Antibody Fv design against a Paenibacillus HPr family protein

The target is an HPr family phosphocarrier protein from Paenibacillus, possibly one domain of a longer chain. The site is largely helical, bordered by strand and loop residues.

Target sequence: MEKQFTIKNPQGIHARPAGAIMKKATEYANAQIMLEFNGRKVSAKSITGVLTLGMKAGDIITVSAEGDQAAEAIDAVGAVLETVLD

Starting Fv: VH: EVQLVESGAEVKKPGASVKVSCKASGYTFTDSIMHWVRQAPGQRLEWMGWILPRNGMTKYSQKFQDRVTITRDTSASTAYMELSSLRSEDTAIYYCARTGVDVNAKGEKDSFDALDYWGQGTLVTVSS VL: QSALTQPASVSGSPGQSITISCTGTSSDVDLIGFFSWFQQHPGKAPKLMLYDVKPASSGVSSRFSGSKSGNTASLTISGLQAEDEADYYCSSILYDLPPVFGGGTKLTVL

A model of the two together, with the target as the first chain:
Amino acid sequence: MEKQFTIKNPQGIHARPAGAIMKKATEYANAQIMLEFNGRKVSAKSITGVLTLGMKAGDIITVSAEGDQAAEAIDAVGAVLETVLD
Amino acid sequence: EVQLVESGAEVKKPGASVKVSCKASGYTFTDSIMHWVRQAPGQRLEWMGWILPRNGMTKYSQKFQDRVTITRDTSASTAYMELSSLRSEDTAIYYCARTGVDVNAKGEKDSFDALDYWGQGTLVTVSS
Amino acid sequence: QSALTQPASVSGSPGQSITISCTGTSSDVDLIGFFSWFQQHPGKAPKLMLYDVKPASSGVSSRFSGSKSGNTASLTISGLQAEDEADYYCSSILYDLPPVFGGGTKLTVL
Repeated sequence: MEKQFTIKNPQGIHARPAGAIMKKATEYANAQIMLEFNGRKVSAKSITGVLTLGMKAGDIITVSAEGDQAAEAIDAVGAVLETVLD
Repeated sequence: EVQLVESGAEVKKPGASVKVSCKASGYTFTDSIMHWVRQAPGQRLEWMGWILPRNGMTKYSQKFQDRVTITRDTSASTAYMELSSLRSEDTAIYYCARTGVDVNAKGEKDSFDALDYWGQGTLVTVSS
Repeated sequence: QSALTQPASVSGSPGQSITISCTGTSSDVDLIGFFSWFQQHPGKAPKLMLYDVKPASSGVSSRFSGSKSGNTASLTISGLQAEDEADYYCSSILYDLPPVFGGGTKLTVL
């Protein structure tokens, strides 16, 4: 199960937005949540993984999930990806 | 196997600068974050900062932000930490350490941000 | 204000089990709740023993185990051996990434 989302943060995903993504993902304890960009696939629950994707404004990110509440997890994490955090 | 090899021990006078290198091997250098952590004799571990090698993004400890510069050379798989305006209390062993970010192709969950491999440490002695 | 509190020292006899605690403060809303444990022998770099509650690698003895409840993580060493005498540090991360280290616990094997 997967959906695509567009990065809205004008400065891309630096440490603070990366932390917010990871924090949201960890709310779904029984779901494996992955972010995919440019052929790299990393756990959304690792802030190091999120940062190493190098996501910038306008990039299209695939969010996938397996397990409990997978659809809800995808939408919740995707909403954070599309949020402008300061 | 993953290895982080640091440059040799340094002896400095107060006011000088030191630049420690950390050469990585056994993994893709740009897939991990490199941290610098120091330990003064008999003291606890103290985080100094990290670098994301792919683009050079850094974050520094508030304590060190005015004196520390962390850089990297991706073609050499090497990170550097430079500490300026040295004081005697900067006498410590300086470690590089990487985070583990491995998304297994088998779908194995990798959600740890732990410092899984450390350099051997570089003793920097600052004496007047 | 993020802090991880460990006992300054613990001791045990060969063959015993010991437990080292690591507690975040009640104001630690910024910690993500994952805890790492490091072993450090004198003159050596820290070695990652556990992340979360599981061994960091197959080279870590099954005598080392972890648990967590709320803001407290515990490292348990069963079948205590002389080589286990070392300093032990817990660590976690803040949601904006900086790692936080505990003050360390000196384990003495008597």

Numbering is sequential along each chain. Binder residues carry VH or VL; unprefixed residues are the target's. The site takes in helical Ala15, Gly19, Met22, Lys23, Thr26, Ile47 to Gly49, Leu51 and Thr52; strand residues Met34 and Arg40 to Ser43; and His14, Ser46 and Gly54 in loops.

All structures and effects on binding here are calculated, not measured. Each step mutates the best design so far, the incumbent, and is compared with it.

1. VH D110G/D113S is predicted to weaken binding greatly. In CDR-H3, VH Asp110 only brushes Ser43, but VH Asp113 hydrogen-bonds to the Ser46 and Thr48 side chains and the backbone of Ile47 and Thr48. That resembles a carboxylate capping the start of a helix, which a short, neutral serine would do poorly. The variant has no reliable pose.

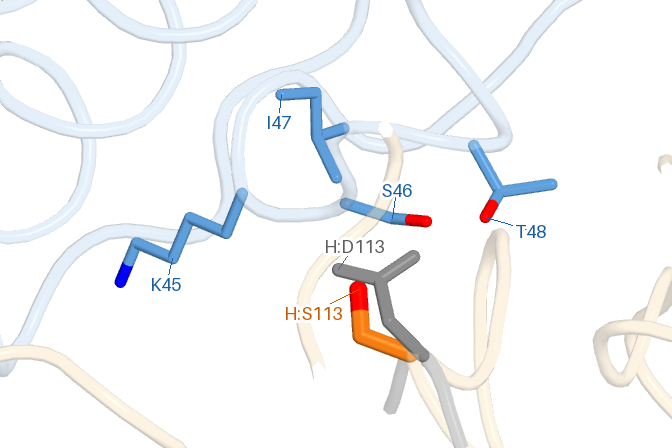
VH D113S, overlaid on the earlier pose, beside Lys45 to Thr48, with the old side chain gray, the new orange and target residues blue. These views use one predicted model apiece and draw its polar contacts as dashes; only those that persist from model to model count as bonds in the text.

2. VH S111A/D113Y with VL L97Y scores far below the incumbent. VH Ser111 grazes Ser43 and Ser46, and VL Leu97 rests on Ile47. Tyrosine in place of the VH Asp113 carboxylate is the likeliest problem, though no dependable complex emerges to check this.

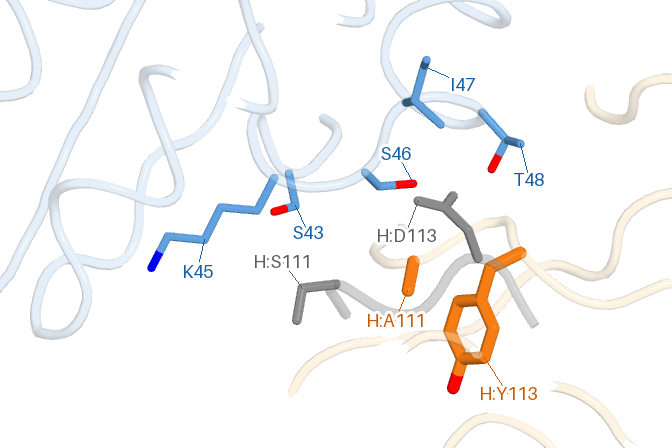
VH D113Y/S111A beside Ser43 and Lys45 to Thr48.

3. VH D31E with VL I93V gives a predicted loss. Glutamate keeps the charge of VH Asp31 in CDR-H1 but not its salt bridge to Arg40, suggesting that reach matters. VL Val93 gives up faint contacts with Met22 and Ile47, and VH Leu52 comes off Leu51.

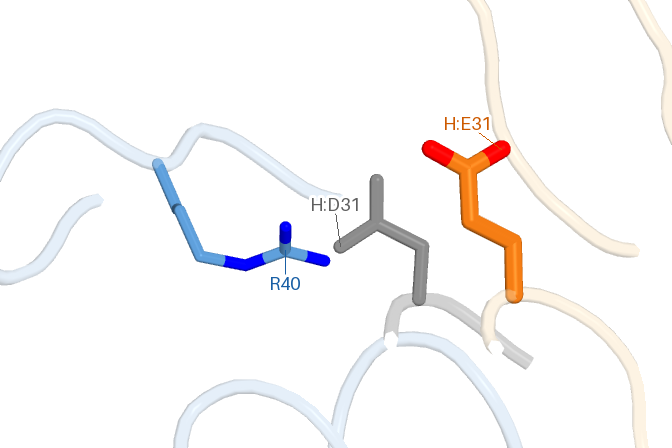
VH D31E near Arg40.

4. VH L52N/M57E is predicted to strengthen binding and becomes the incumbent. In CDR-H2, VH Asn52 trades leucine's packing against Leu51 and Thr52 for a hydrogen bond to the Leu51 backbone. VH Glu57 lies against His14 as methionine did, and adds a bond to the Ala15 backbone. Both plausibly satisfy exposed main-chain groups that nonpolar side chains cannot. VH Asp31 also gains contact with Arg40, and VH Ile33 with Thr52.

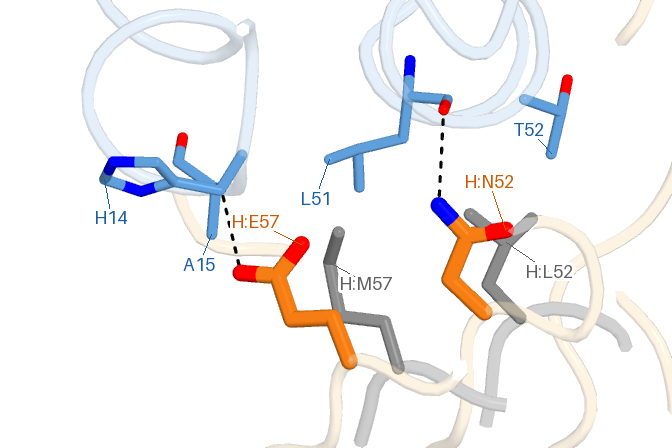
VH M57E/L52N with His14, Ala15, Leu51 and Thr52.

5. VH K109Y/F112N with VL P98T scores above the incumbent and replaces it. Where lysine merely skims Lys41 and Val42, VH Tyr109 packs against Arg40 and Val42 and pairs its backbone with those of Lys41 and Ser43. Swapping a positive charge for a ring probably suits this basic strand. VH Glu108 gains Met34, while hydrogen bonds from VH Asp31 and VH Asp110 involving backbone atoms lapse. VH 112 stays marginal and VL 98 out of contact, though either could contribute.

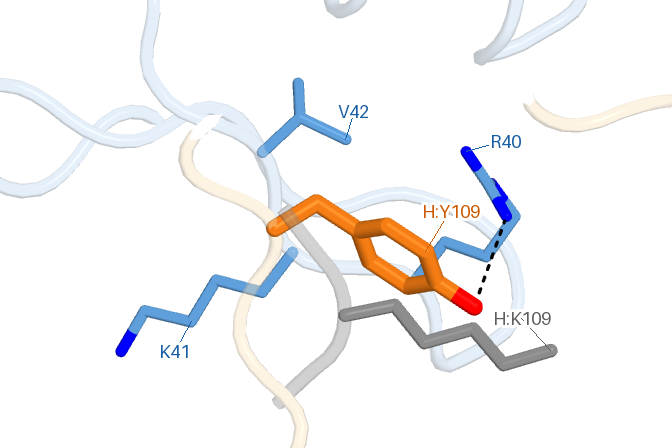
VH K109Y alongside Arg40, Lys41 and Val42.

6. VH T99I with VL F34Y is strongly disfavored by the calculation. Isoleucine at VH 99 still touches Thr48 but lacks the hydroxyl that bonded to it, and VH Asp113 loses Ser46. The threonine may help organize this polar cluster. Neither ring at VL 34 makes steady contact.

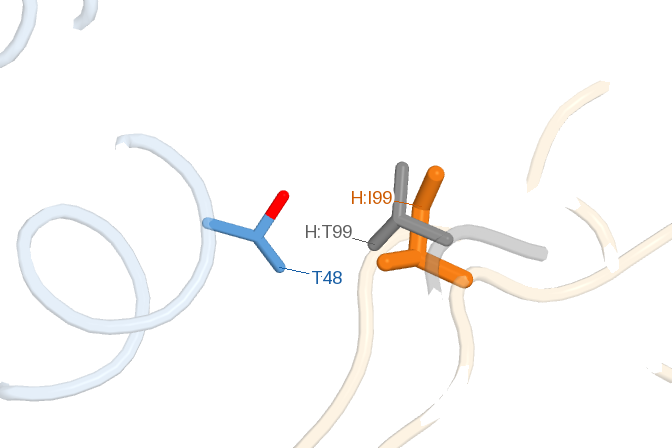
VH T99I next to Thr48.

7. VH D31K/N55S with VL L97Y is expected to be a much weaker binder. VH Lys31 still reaches Arg40, but a salt bridge gives way to a presumably unfavorable pairing of positive charges. VH Ser55 loses a glancing contact with His14, while VL Tyr97 keeps Ile47. VH Arg54 also loses its bond to Thr52, and VH Glu108 its packing with Lys41.

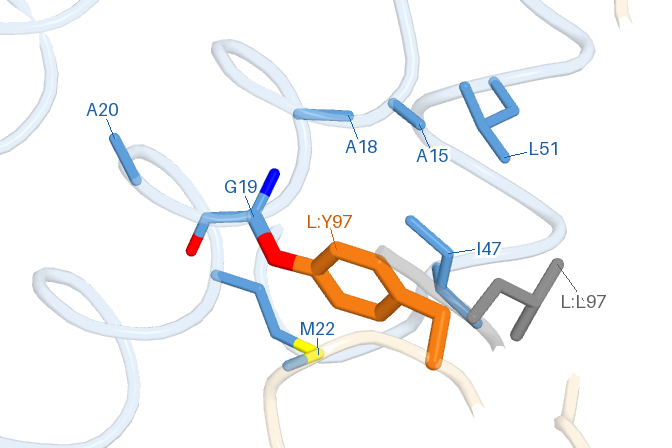
VL L97Y among Ala15, Ala18, Gly19, Ala20, Met22, Ile47 and Leu51.

8. VH E57K/N112S/D113V brings a large predicted loss. VH Asn112 is peripheral, but the other mutations remove the carboxylates that bond to His14 and Ala15 and to Ser46 through Thr48. Neither lysine nor valine can accept those hydrogen bonds, which may be why the model finds no convincing pose.

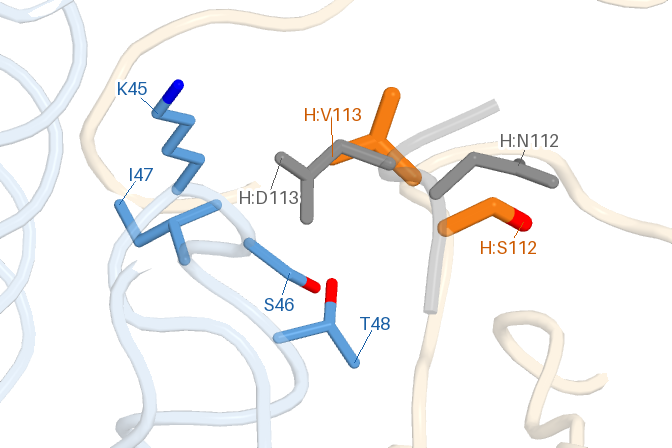
VH D113V/N112S near Lys45 to Thr48.

9. VH I33L/E108I falls far below the incumbent in the calculation. VH Ile33 spans Thr48, Leu51 and Thr52, whereas leucine, branched differently, retains only Leu51. VH Ile108 keeps Met34 and Lys41 and adds Val42, but forfeits glutamate's salt bridge to Lys41. VH Asp113 again lets go of Ser46. The added nonpolar contact apparently cannot cover these losses.

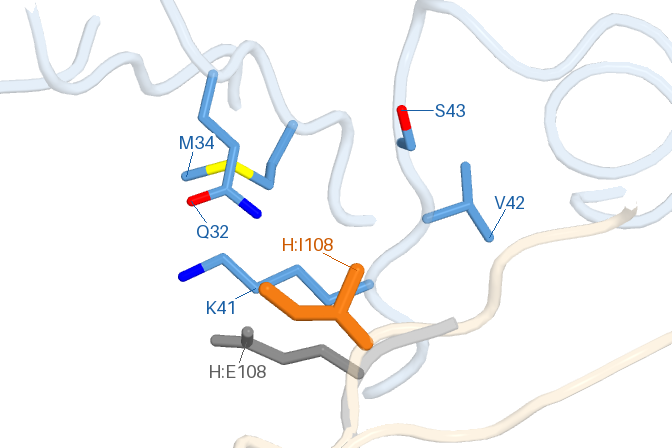
VH E108I with Gln32, Met34, Lys41, Val42 and Ser43.

10. VH R54G/Y109I with VL L97Y is predicted to weaken binding. Glycine relieves VH Arg54's awkward proximity to Arg40, but gives up its packing and hydrogen bond with Thr52. VH Ile109 holds Arg40, Val42 and the Lys41 backbone yet loses the Ser43 pairing, and VH Glu108 leaves Met34. VL Tyr97 adds Leu51 to Ile47, seemingly too little to compensate.

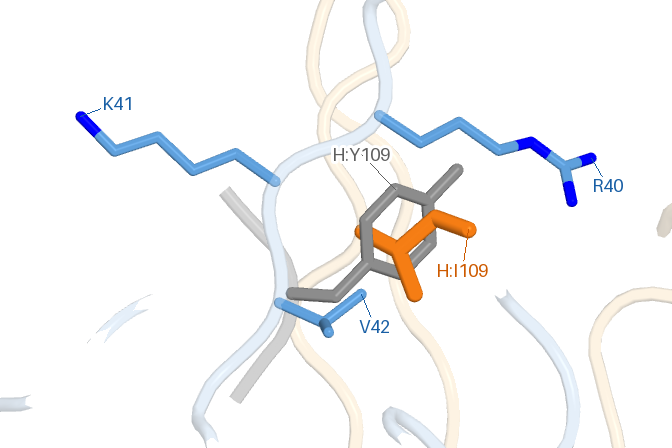
VH Y109I beside Arg40, Lys41 and Val42.

11. VH T99L/E108N with VL Y95N is heavily disfavored by the calculation. It removes the hydroxyl bonded to Thr48, the charge paired with Lys41 and the CDR-L3 ring covering Met22 and Lys23. With no trustworthy pose, their shares cannot be separated.

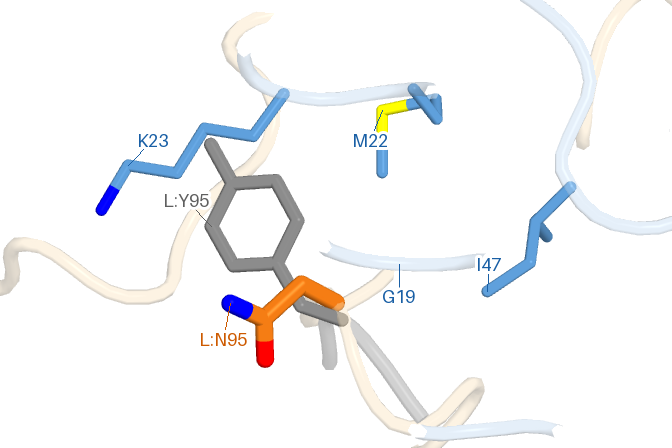
VL Y95N near Gly19, Met22, Lys23 and Ile47.

12. VH A105S with VL V29D/I32T yields a predicted gain and is carried forward. In CDR-L1, VL Thr32 keeps isoleucine's contact with Met22, and VL Asp29, unlike valine, just reaches Lys23, a complementary charge. VL Phe34 now meets Met22 and Thr26, and VL Tyr95 adds Gly19, suggesting that the light chain settles better against this helix. VH 105 remains out of contact, and VH Glu108 loses Met34.

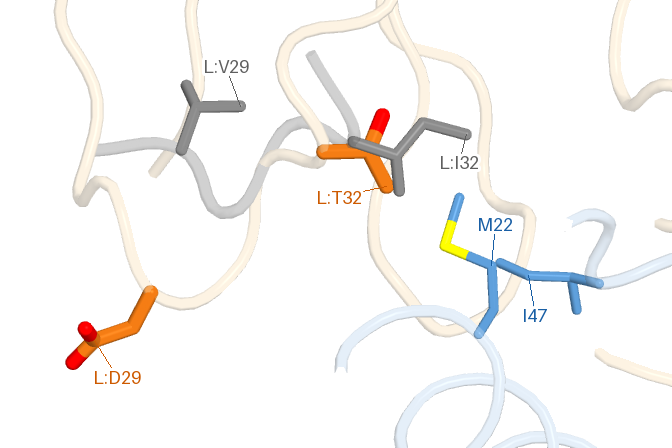
VL I32T/V29D with Met22 and Ile47.

13. VH I33L with VL D30E/I93L is predicted to bind far more weakly. Leucine at VH 33 again keeps Leu51 and loses Thr48, hinting that shape matters here beyond hydrophobicity. VL 30 makes no steady contact either way, and VL Leu93 only grazes Ile47. The new Thr26 and Gly19 contacts disappear, as does a hydrogen bond from VH Tyr109 to Arg40.

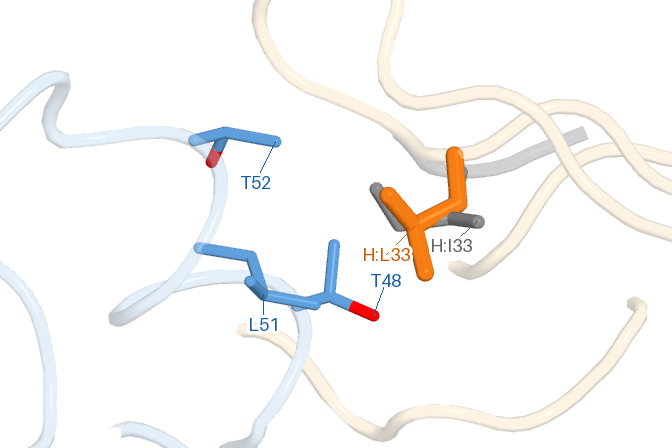
VH I33L facing Thr48, Leu51 and Thr52.

14. VH D31Y/W50E produces a steep predicted loss. VH Tyr31 contacts Arg40 and bonds to Thr52 through the backbone, but cannot form the salt bridge. VH Trp50 covers Ala15 and Leu51, a nonpolar patch that glutamate fails to engage. Bonds from VH Glu57 to Ala15 and from VH Tyr109 to Arg40 and Lys41 also go.

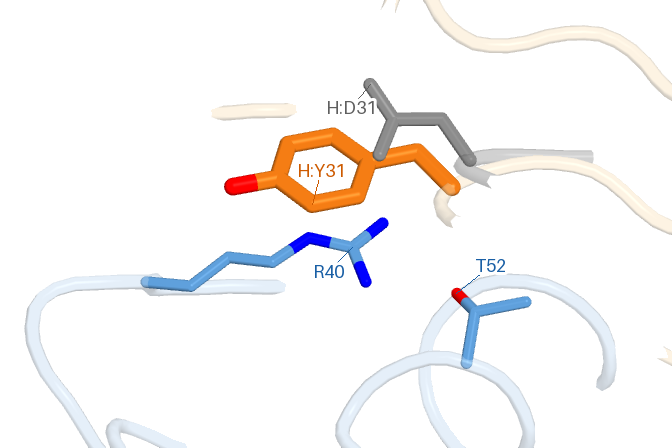
VH D31Y with Arg40 and Thr52.

15. VH E57D/D110R/D113T scores far below the incumbent. The shorter VH Asp57 scarcely reaches His14 and misses the Ala15 backbone, while VH 110 still only brushes Ser43. VH Thr113 makes none of aspartate's hydrogen bonds, merely skimming Met22 and Ile47, so a hydroxyl appears to be no substitute. VH Ser111 also loses Ser46 and Thr48.

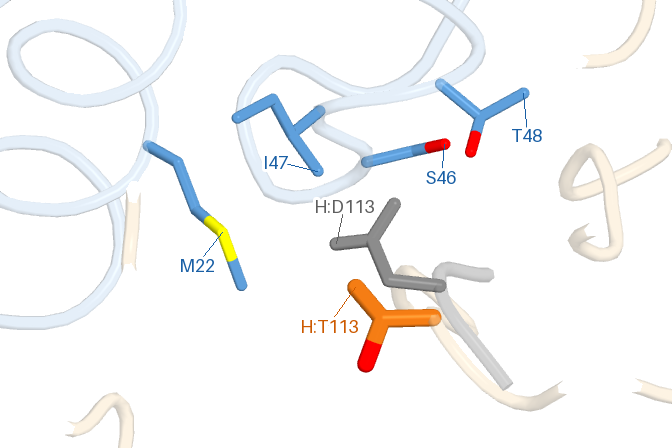
VH D113T near Met22, Ser46, Ile47 and Thr48.

The best design comes from step 12 and carries VH L52N/M57E/A105S/K109Y/F112N with VL V29D/I32T/P98T. It is predicted to bind far better than the start, with a confidently modelled interface.

Final Fv: VH: EVQLVESGAEVKKPGASVKVSCKASGYTFTDSIMHWVRQAPGQRLEWMGWINPRNGETKYSQKFQDRVTITRDTSASTAYMELSSLRSEDTAIYYCARTGVDVNSKGEYDSNDALDYWGQGTLVTVSS VL: QSALTQPASVSGSPGQSITISCTGTSSDDDLTGFFSWFQQHPGKAPKLMLYDVKPASSGVSSRFSGSKSGNTASLTISGLQAEDEADYYCSSILYDLTPVFGGGTKLTVL

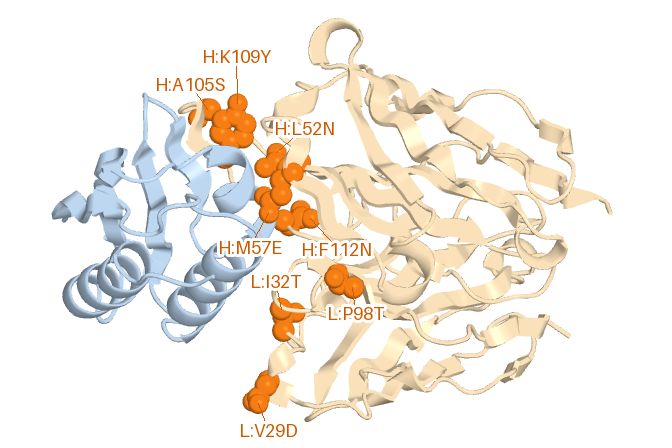
The final complex, target pale blue and binder pale orange, with side chains that differ from the start as orange spheres.

Since mutations always came in groups, individual preferences remain inferences. The predictions most consistently favor aspartate at VH 113 against Ser46 to Thr48, supported by threonine at VH 99. Along the basic strand they favor VH Asp31 for Arg40, VH Glu108 for Lys41 and VH Tyr109 for packing and backbone pairing. Exposed backbone at Leu51, Thr52 and Ala15 suits polar partners with the right reach: VH Asn52, VH Arg54 and VH Glu57.

The nonpolar surfaces are best served in the models by VH Ile33 and VH Trp50 around Leu51, VL Leu97 on Ile47, and the VL Phe34 and VL Tyr95 rings beside a small VL Thr32 at Met22. The calculations argue against replacing VH Asp113, putting lysine opposite Arg40, or trading a hydrogen bond or salt bridge for hydrophobic bulk. Even conservative swaps at VH 31, 33 and 57 accompany predicted losses, so length and branching deserve as much care as charge.